The starting design is a nanobody that sits against a helix and the neighbouring strands of glycerol-3-phosphate cytidylyltransferase from Pseudomonadota.

Target sequence: MTRVLVDMSLTLFHHGHVRLLKKAAELGHVTVALTIDEEIKRVKGFVPPLKFEQRKEIALSIRYVDEVIPCNWLIDESFLDLHKIDLLVHGEDYENSVPDHRTVIFPRTEGISSSLLRNDVFN

Starting nanobody: QLQLVESGGGLVQAGGSMRLSCAASGFIGNYNVGWHRQAPGKQRELVAKIFRSFANYDDSVKGRFTISRDNTKNTVYLQMNSLKVEDTAVYYCAASEIFTFDGDRYWGQGTQVTVSS

Here is the predicted structure of the unmutated complex.
Amino acid sequence: MTRVLVDMSLTLFHHGHVRLLKKAAELGHVTVALTIDEEIKRVKGFVPPLKFEQRKEIALSIRYVDEVIPCNWLIDESFLDLHKIDLLVHGEDYENSVPDHRTVIFPRTEGISSSLLRNDVFN
Amino acid sequence: QLQLVESGGGLVQAGGSMRLSCAASGFIGNYNVGWHRQAPGKQRELVAKIFRSFANYDDSVKGRFTISRDNTKNTVYLQMNSLKVEDTAVYYCAASEIFTFDGDRYWGQGTQVTVSS
């Protein structure tokens, strides 16, 4: 079975995440590479309100997700090989250092992001 | 808008082989293309699917069936070996867009495969 990796932070869960995971499940077995707290702090500049283990619990509850593993911010080909992943799937705004033939990029769900939702709640 | 035409079905003895073809009216390189089958009195079930070079199979056909594609001909193939009477069904080709969330799914008309004992 094709093994698919979806990298995400899940700092604020929304339906765009569900849509992405559903499409990934159409390709095969879905592993979520969940960004560790330290990498979110380093790249985004804030401490996630929900820590890794809490975000992992949420991710595992999603019916399209088969497995959850920790990751750094940037996914590379050696990470895919280590975890026996065939394809990396993510949205347009994500970065990676994986060859194009091993990536599938989906458009963002318009009008929604974790950053947008955080701004609406606190502003 | 994408049209799919299956061919290659027919009558074959158990233990025999058969190759199905699914010709598409346009480029299918960004599609997840699969073969489904429907036996009399049963629901349609996925048999095999392919996206780029990545193939997936139902457990009932692993090791006996091989899905492949030729993007220069916009055609997907199902090579069926060691056929069993239980493989008797109408076989349908289907293509789904992968790069959009609301992409269309297209079906062929189906081709009958009959495996006799």

Residues are numbered sequentially along each chain, not by an antibody scheme. In the binder's CDR2, F51 and F54 lie against target L87 and its surroundings, while R52 and N56 hydrogen-bond to the target's backbone. From CDR3, I98, F99 and F101 cover a largely hydrophobic surface that includes target L20, L27, V104 and F106. Binder N32 and K49 bond to the backbone of E26 in the target helix.

All structures and effects on binding here are a model's predictions, with no laboratory measurement behind them. Each variant is built on, and compared with, the best design so far, called the template.

## Variant 1: position 52

What does R52L do in CDR2? It is predicted to diminish binding. The binder's arginine hydrogen-bonds to the backbone of target H101 and T103, and a leucine side chain cannot donate such bonds. Their loss is a plausible cause, although the variant cannot be placed reliably on the target.

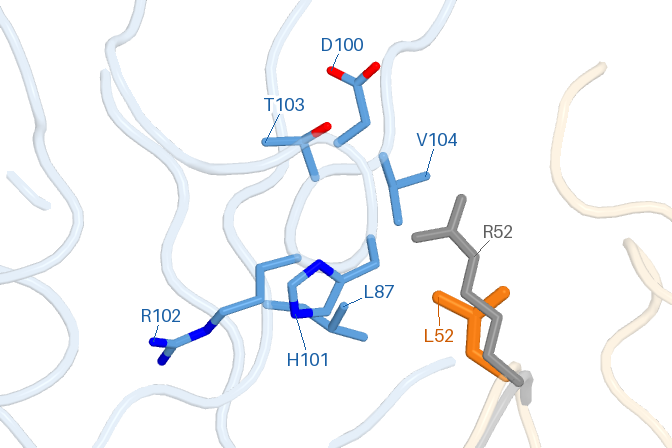
R52L is laid onto the template's pose near target H101 and T103, with the old side chain gray, the new one orange and target residues blue. Each close-up shows one of several predicted models, with close polar atoms joined by dashes; the text follows the consensus of the predictions, so the two can differ.

## Variant 2: positions 52 and 56

How does the same leucine fare as part of R52L/N56F? This pair is also predicted to diminish binding, and its pose is uncertain. Binder N56 rests against target M1 and T2 and hydrogen-bonds to T2. Phenylalanine lacks the amide for that bonding, though its own effect is hard to separate from that of R52L.

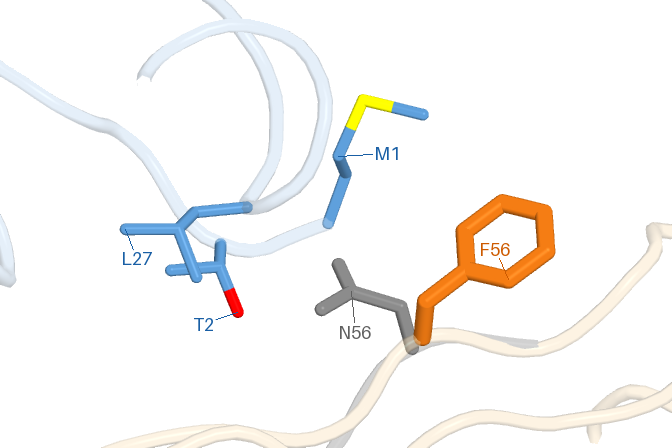
N56F is overlaid on the template's pose beside target M1, T2 and L27.

## Variant 3: position 96

What follows when S96I puts a larger, nonpolar side chain in CDR3? On this template, the mutation is predicted to diminish binding. The serine has no consistent contact with the target and the variant has no dependable pose, so the contacts do not explain the result.

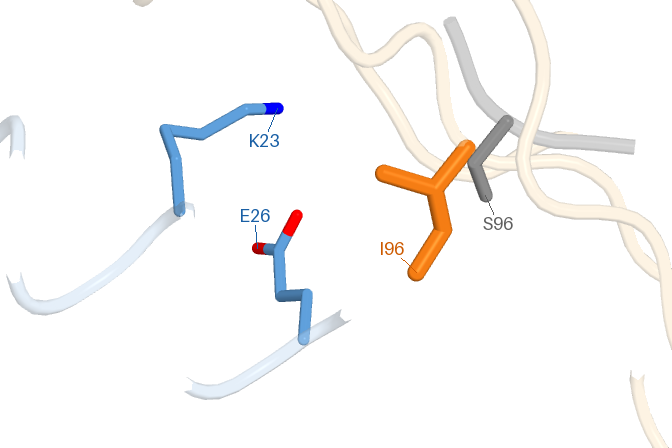
S96I appears with target K23 and E26.

## Variant 4: positions 97 and 103

E97Y/G103D removes an acid from one CDR3 position and adds one at another, so what is the net effect? The pair is predicted to boost binding, and it becomes the template.

The contacts offer no clear reason. Binder E97 has a backbone hydrogen bond to target K23, whereas Y97 only grazes that lysine, and binder D103 brings a negative charge close to the similarly charged target E26. Neither mutation can be credited alone from this comparison.

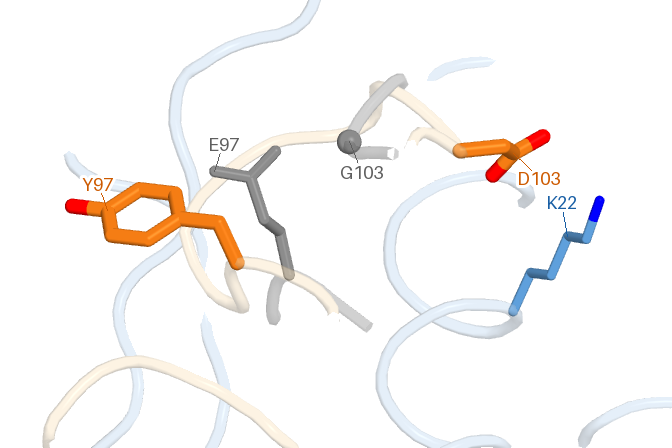
E97Y/G103D is shown with target K22.

## Variant 5: positions 52 and 101

What comes of placing tyrosines in both CDR2 and CDR3 with R52Y/F101Y? Binding is predicted to diminish sharply, and no reliable pose emerges. Besides removing the arginine, the variant adds a hydroxyl to binder F101, whose ring nestles among target R19, L20, K23, F106 and P107. Burying a polar group there could be costly, but the loss of R52 might account for the whole decline.

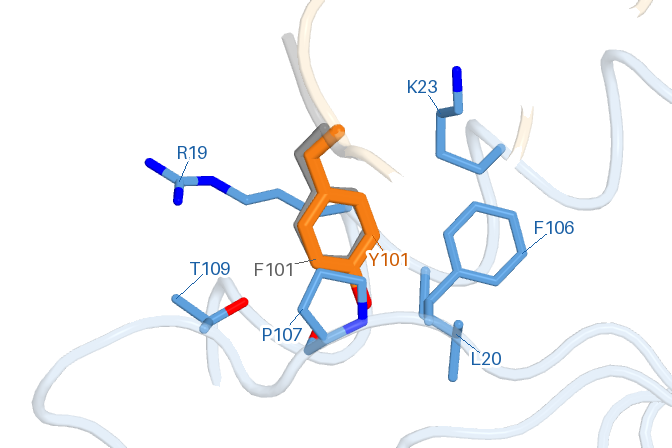
F101Y is laid onto the template's pose among target R19, L20, K23, F106 and P107.

## Variant 6: position 52

Histidine can donate hydrogen bonds, so how does R52H compare? It is predicted to diminish binding greatly, leaving the nanobody's placement uncertain. Histidine is shorter than arginine and usually uncharged, so it probably cannot engage the backbone of target H101 and T103 in the same way.

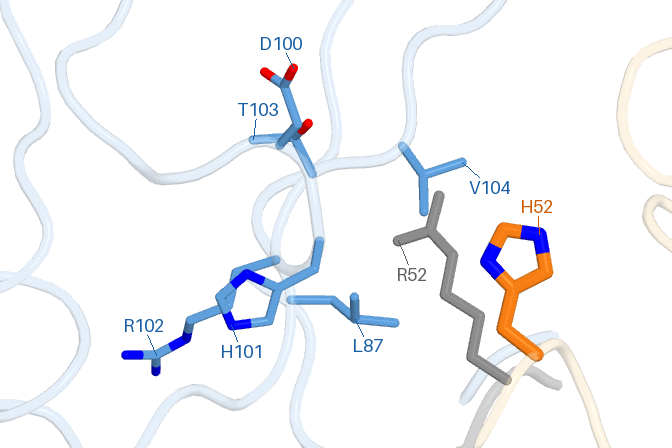
R52H is drawn with target L87 and D100 through V104.

## Variant 7: position 56

What happens when N56S exchanges one small polar residue for another? Predicted binding diminishes steeply. In the template, binder N56 hydrogen-bonds to both the backbone and the side chain of target T2. An amide can donate and accept through separate atoms, an arrangement that serine's shorter hydroxyl may be unable to copy, though there is no trustworthy pose to check.

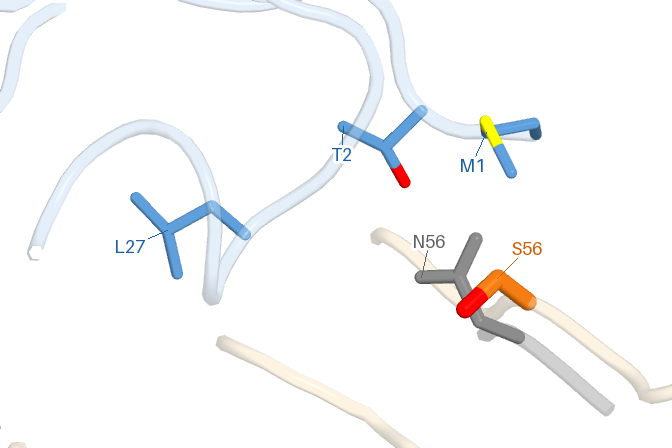
N56S appears beside target M1, T2 and L27.

## Variant 8: positions 97 and 99

How does CDR3 respond to Y97E/F99V, which restores a glutamate and replaces a ring with valine? Binding is predicted to stay about level, and the template is kept. Binder residue 97 only brushes target K23 either way. Binder F99 leans on target V104, while valine skims the stretch from V104 to P107, suggesting that the ring is dispensable.

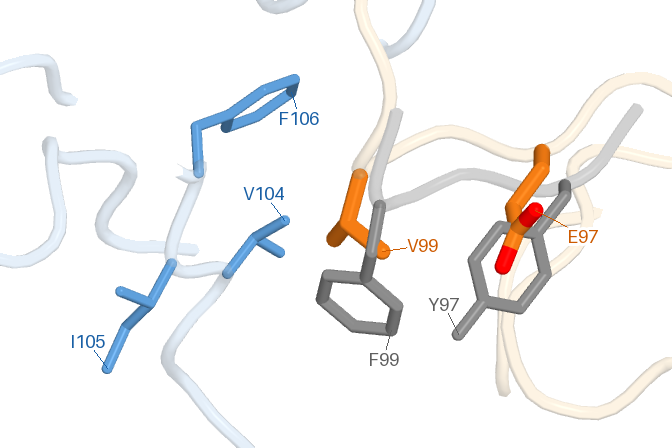
Y97E/F99V is shown with target V104, I105 and F106.

## Variant 9: positions 52 and 97

What if that glutamate comes with a glutamine in CDR2, as R52Q/Y97E? The combination is predicted to diminish binding severely, with no settled pose. Since Y97E is tolerated alongside F99V, suspicion falls on R52Q, although it is not isolated here. Glutamine is polar, but may lack the reach and charge that suit arginine to the backbone of target H101 and T103.

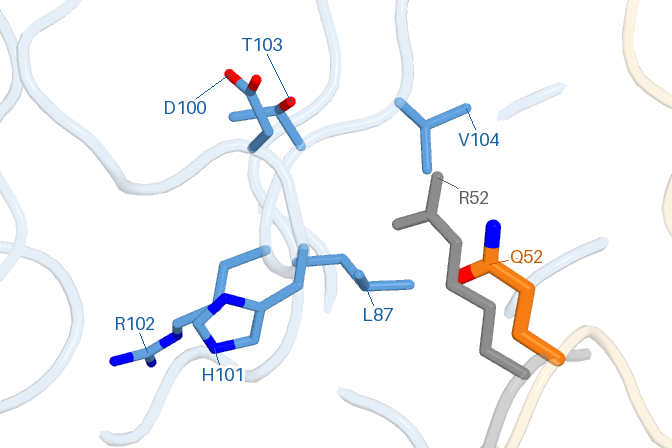
R52Q is drawn near target L87, H101 and T103.

## Variant 10: positions 49 and 99

What do the shorter, polar side chains of K49N/F99T bring? They are predicted to leave binding essentially unchanged, and neither is carried forward. Binder K49 hydrogen-bonds to the backbone of target E26, which asparagine hardly reaches. Threonine at binder position 99 makes only light contact along target V104 to P107. Apparently, some modelled contacts can be given up at little cost.

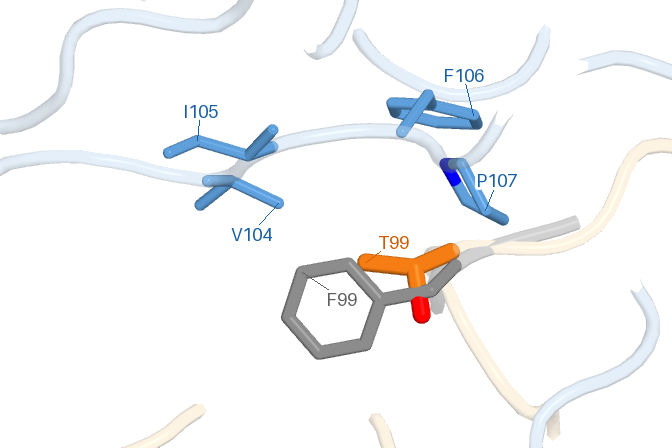
F99T is shown along target V104 to P107, with the old binder laid onto the new pose.

## Variant 11: position 100

Does it matter when T100H adds a ring to CDR3? Predicted binding holds roughly steady, so the template keeps threonine. Binder T100 lightly touches target K23 and F106 in the template, while histidine bonds to K23 through its backbone. Nearby, binder F99 gains contact with target F106 and binder F101 loses contact with target P107, so gains and losses may cancel.

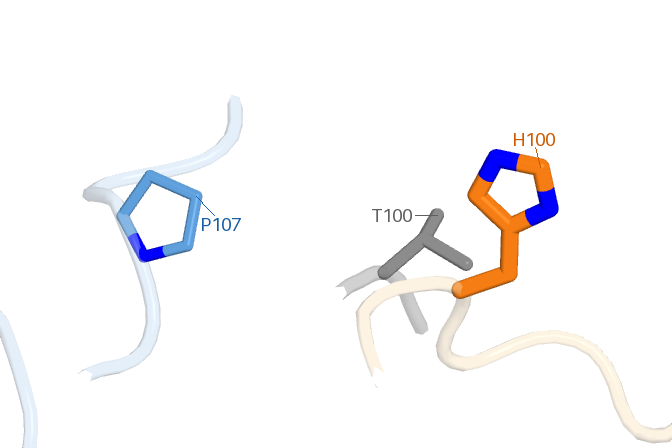
T100H appears with target P107.

## Variant 12: position 96

What does S96I do on the template that carries E97Y/G103D? Here it is predicted to boost binding, and it joins the template. Where serine has no lasting contact, isoleucine rests against target E26. Binder N32 gains packing and a hydrogen bond with that glutamate, the backbone of binder Y97 bonds to target K23, and binder D103 no longer sits close to E26.

Closer packing and less charge repulsion could explain the gain. Because the same mutation has the opposite predicted effect on the starting design, its value seems to depend on the surrounding loop.

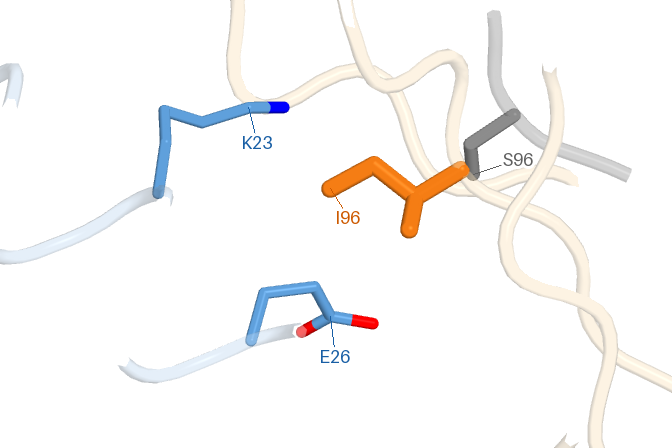
S96I is drawn beside target K23 and E26.

## Variant 13: position 101

With target R19 and K23 nearby, how does the negative charge of F101E fare? It is predicted to diminish binding. The glutamate forms a salt bridge with target R19, and binder D103 forms one with target K23, among other new contacts. However, the ring's broad packing, including that on target L20, F106 and P107, disappears, and binder N32 and I96 stop packing against target E26. The charge pairs apparently cannot repay the lost hydrophobic contact.

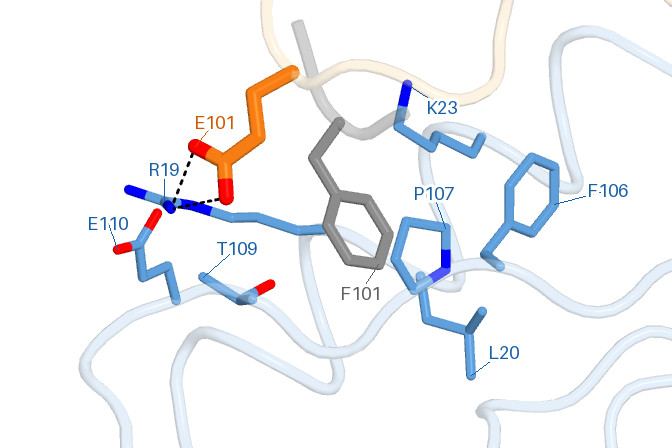
F101E is shown among target R19, L20, K23, F106 and P107.

## Variant 14: positions 52 and 103

What results when R52N/D103Q turns two charged residues into amides? Binding is predicted to diminish greatly, and the pose becomes unreliable. In the template, binder D103 forms a salt bridge with target K22, which neutral glutamine cannot keep. Asparagine is probably too short to replace arginine at target H101 and T103. Either loss, or both, could contribute.

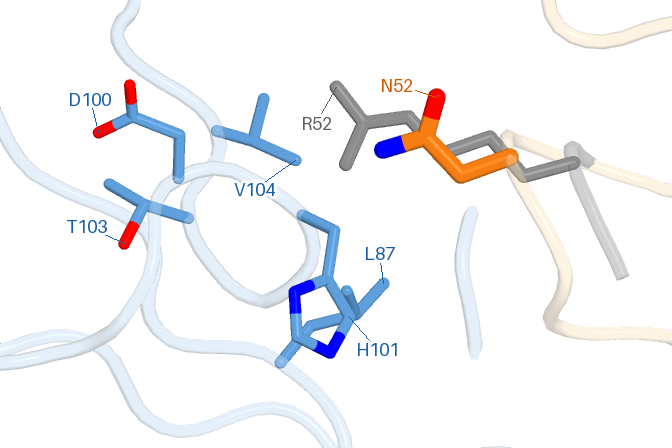
R52N appears near target L87, H101 and T103.

## Variant 15: positions 32 and 105

N32K/R105N shifts a positive charge from CDR3 to CDR1, so how does the design respond? The pair is predicted to diminish binding drastically. Both original residues engage target E26, binder N32 through hydrogen bonds and packing, and binder R105 through a salt bridge. Lysine might pair with the glutamate in principle, but may fit poorly in the asparagine's place. With no credible pose and no single mutants, the cause stays open.

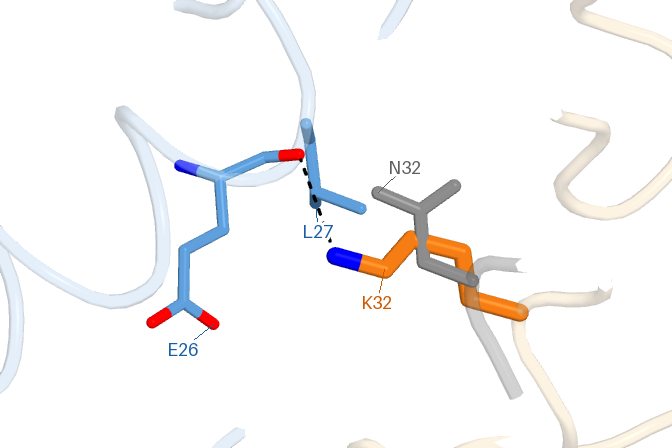
N32K is drawn with target E26 and L27.

## Variant 16: position 99

What happens when F99P puts a proline in CDR3? It is predicted to boost binding greatly, and the variant becomes the template. Phenylalanine lies against target V104, whereas proline merely skirts V104 to P107. Binder I98 gains packing on target E26, while binder N32 loses its packing and side-chain hydrogen bond there, and binder F101 loses its packing on target K23.

These contacts do not explain so large a gain. Since variants with valine or threonine here change little, one possibility is that proline's restricted backbone holds the loop in a favorable shape.

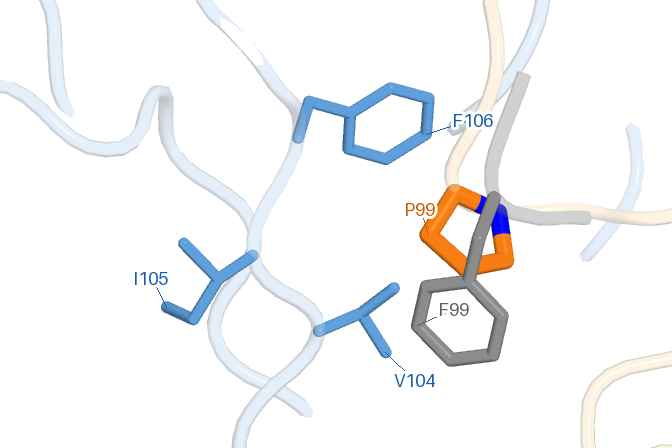
F99P is shown beside target V104, I105 and F106.

## The resulting design

The best design overall carries S96I/E97Y/F99P/G103D. It is predicted to bind far better than the starting nanobody, with moderate confidence in the modelled interface.

Final nanobody: QLQLVESGGGLVQAGGSMRLSCAASGFIGNYNVGWHRQAPGKQRELVAKIFRSFANYDDSVKGRFTISRDNTKNTVYLQMNSLKVEDTAVYYCAAIYIPTFDDDRYWGQGTQVTVSS

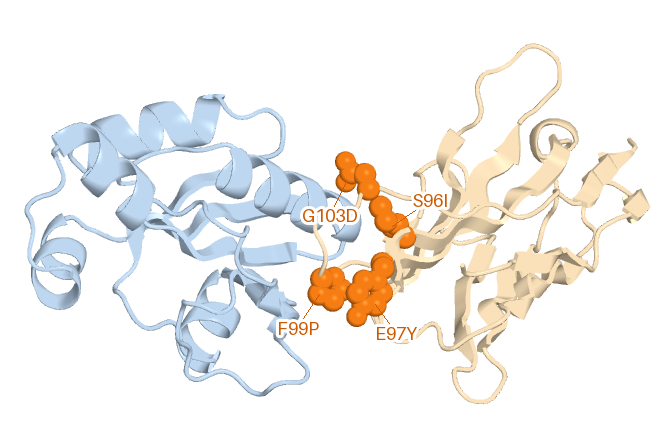
The whole final complex is shown with the target pale blue, the binder pale orange and the side chains that differ from the start as orange spheres.

## What this target wants

In the binder's CDR2, the predictions favor arginine at 52 for the backbone of target H101 and T103, and asparagine at 56 for target T2. Every variant that replaces either fares worse, even with another polar residue. Binder F51, F54 and I98 supply hydrophobic contact around target L27, L87, V104 and F106, although no variant tests them.

In CDR3, the predictions favor phenylalanine at 101, proline at 99, and isoleucine at 96 when Y97 and D103 accompany it. Along the target helix, they favor keeping binder N32 and R105 together at E26, with binder D103 paired to K22. Binder positions 49, 97 and 100 appear more tolerant. The changes to avoid, by these predictions, are shortening the polar side chains at 52 and 56, replacing N32 and R105 together, and trading the ring at 101 for a salt bridge.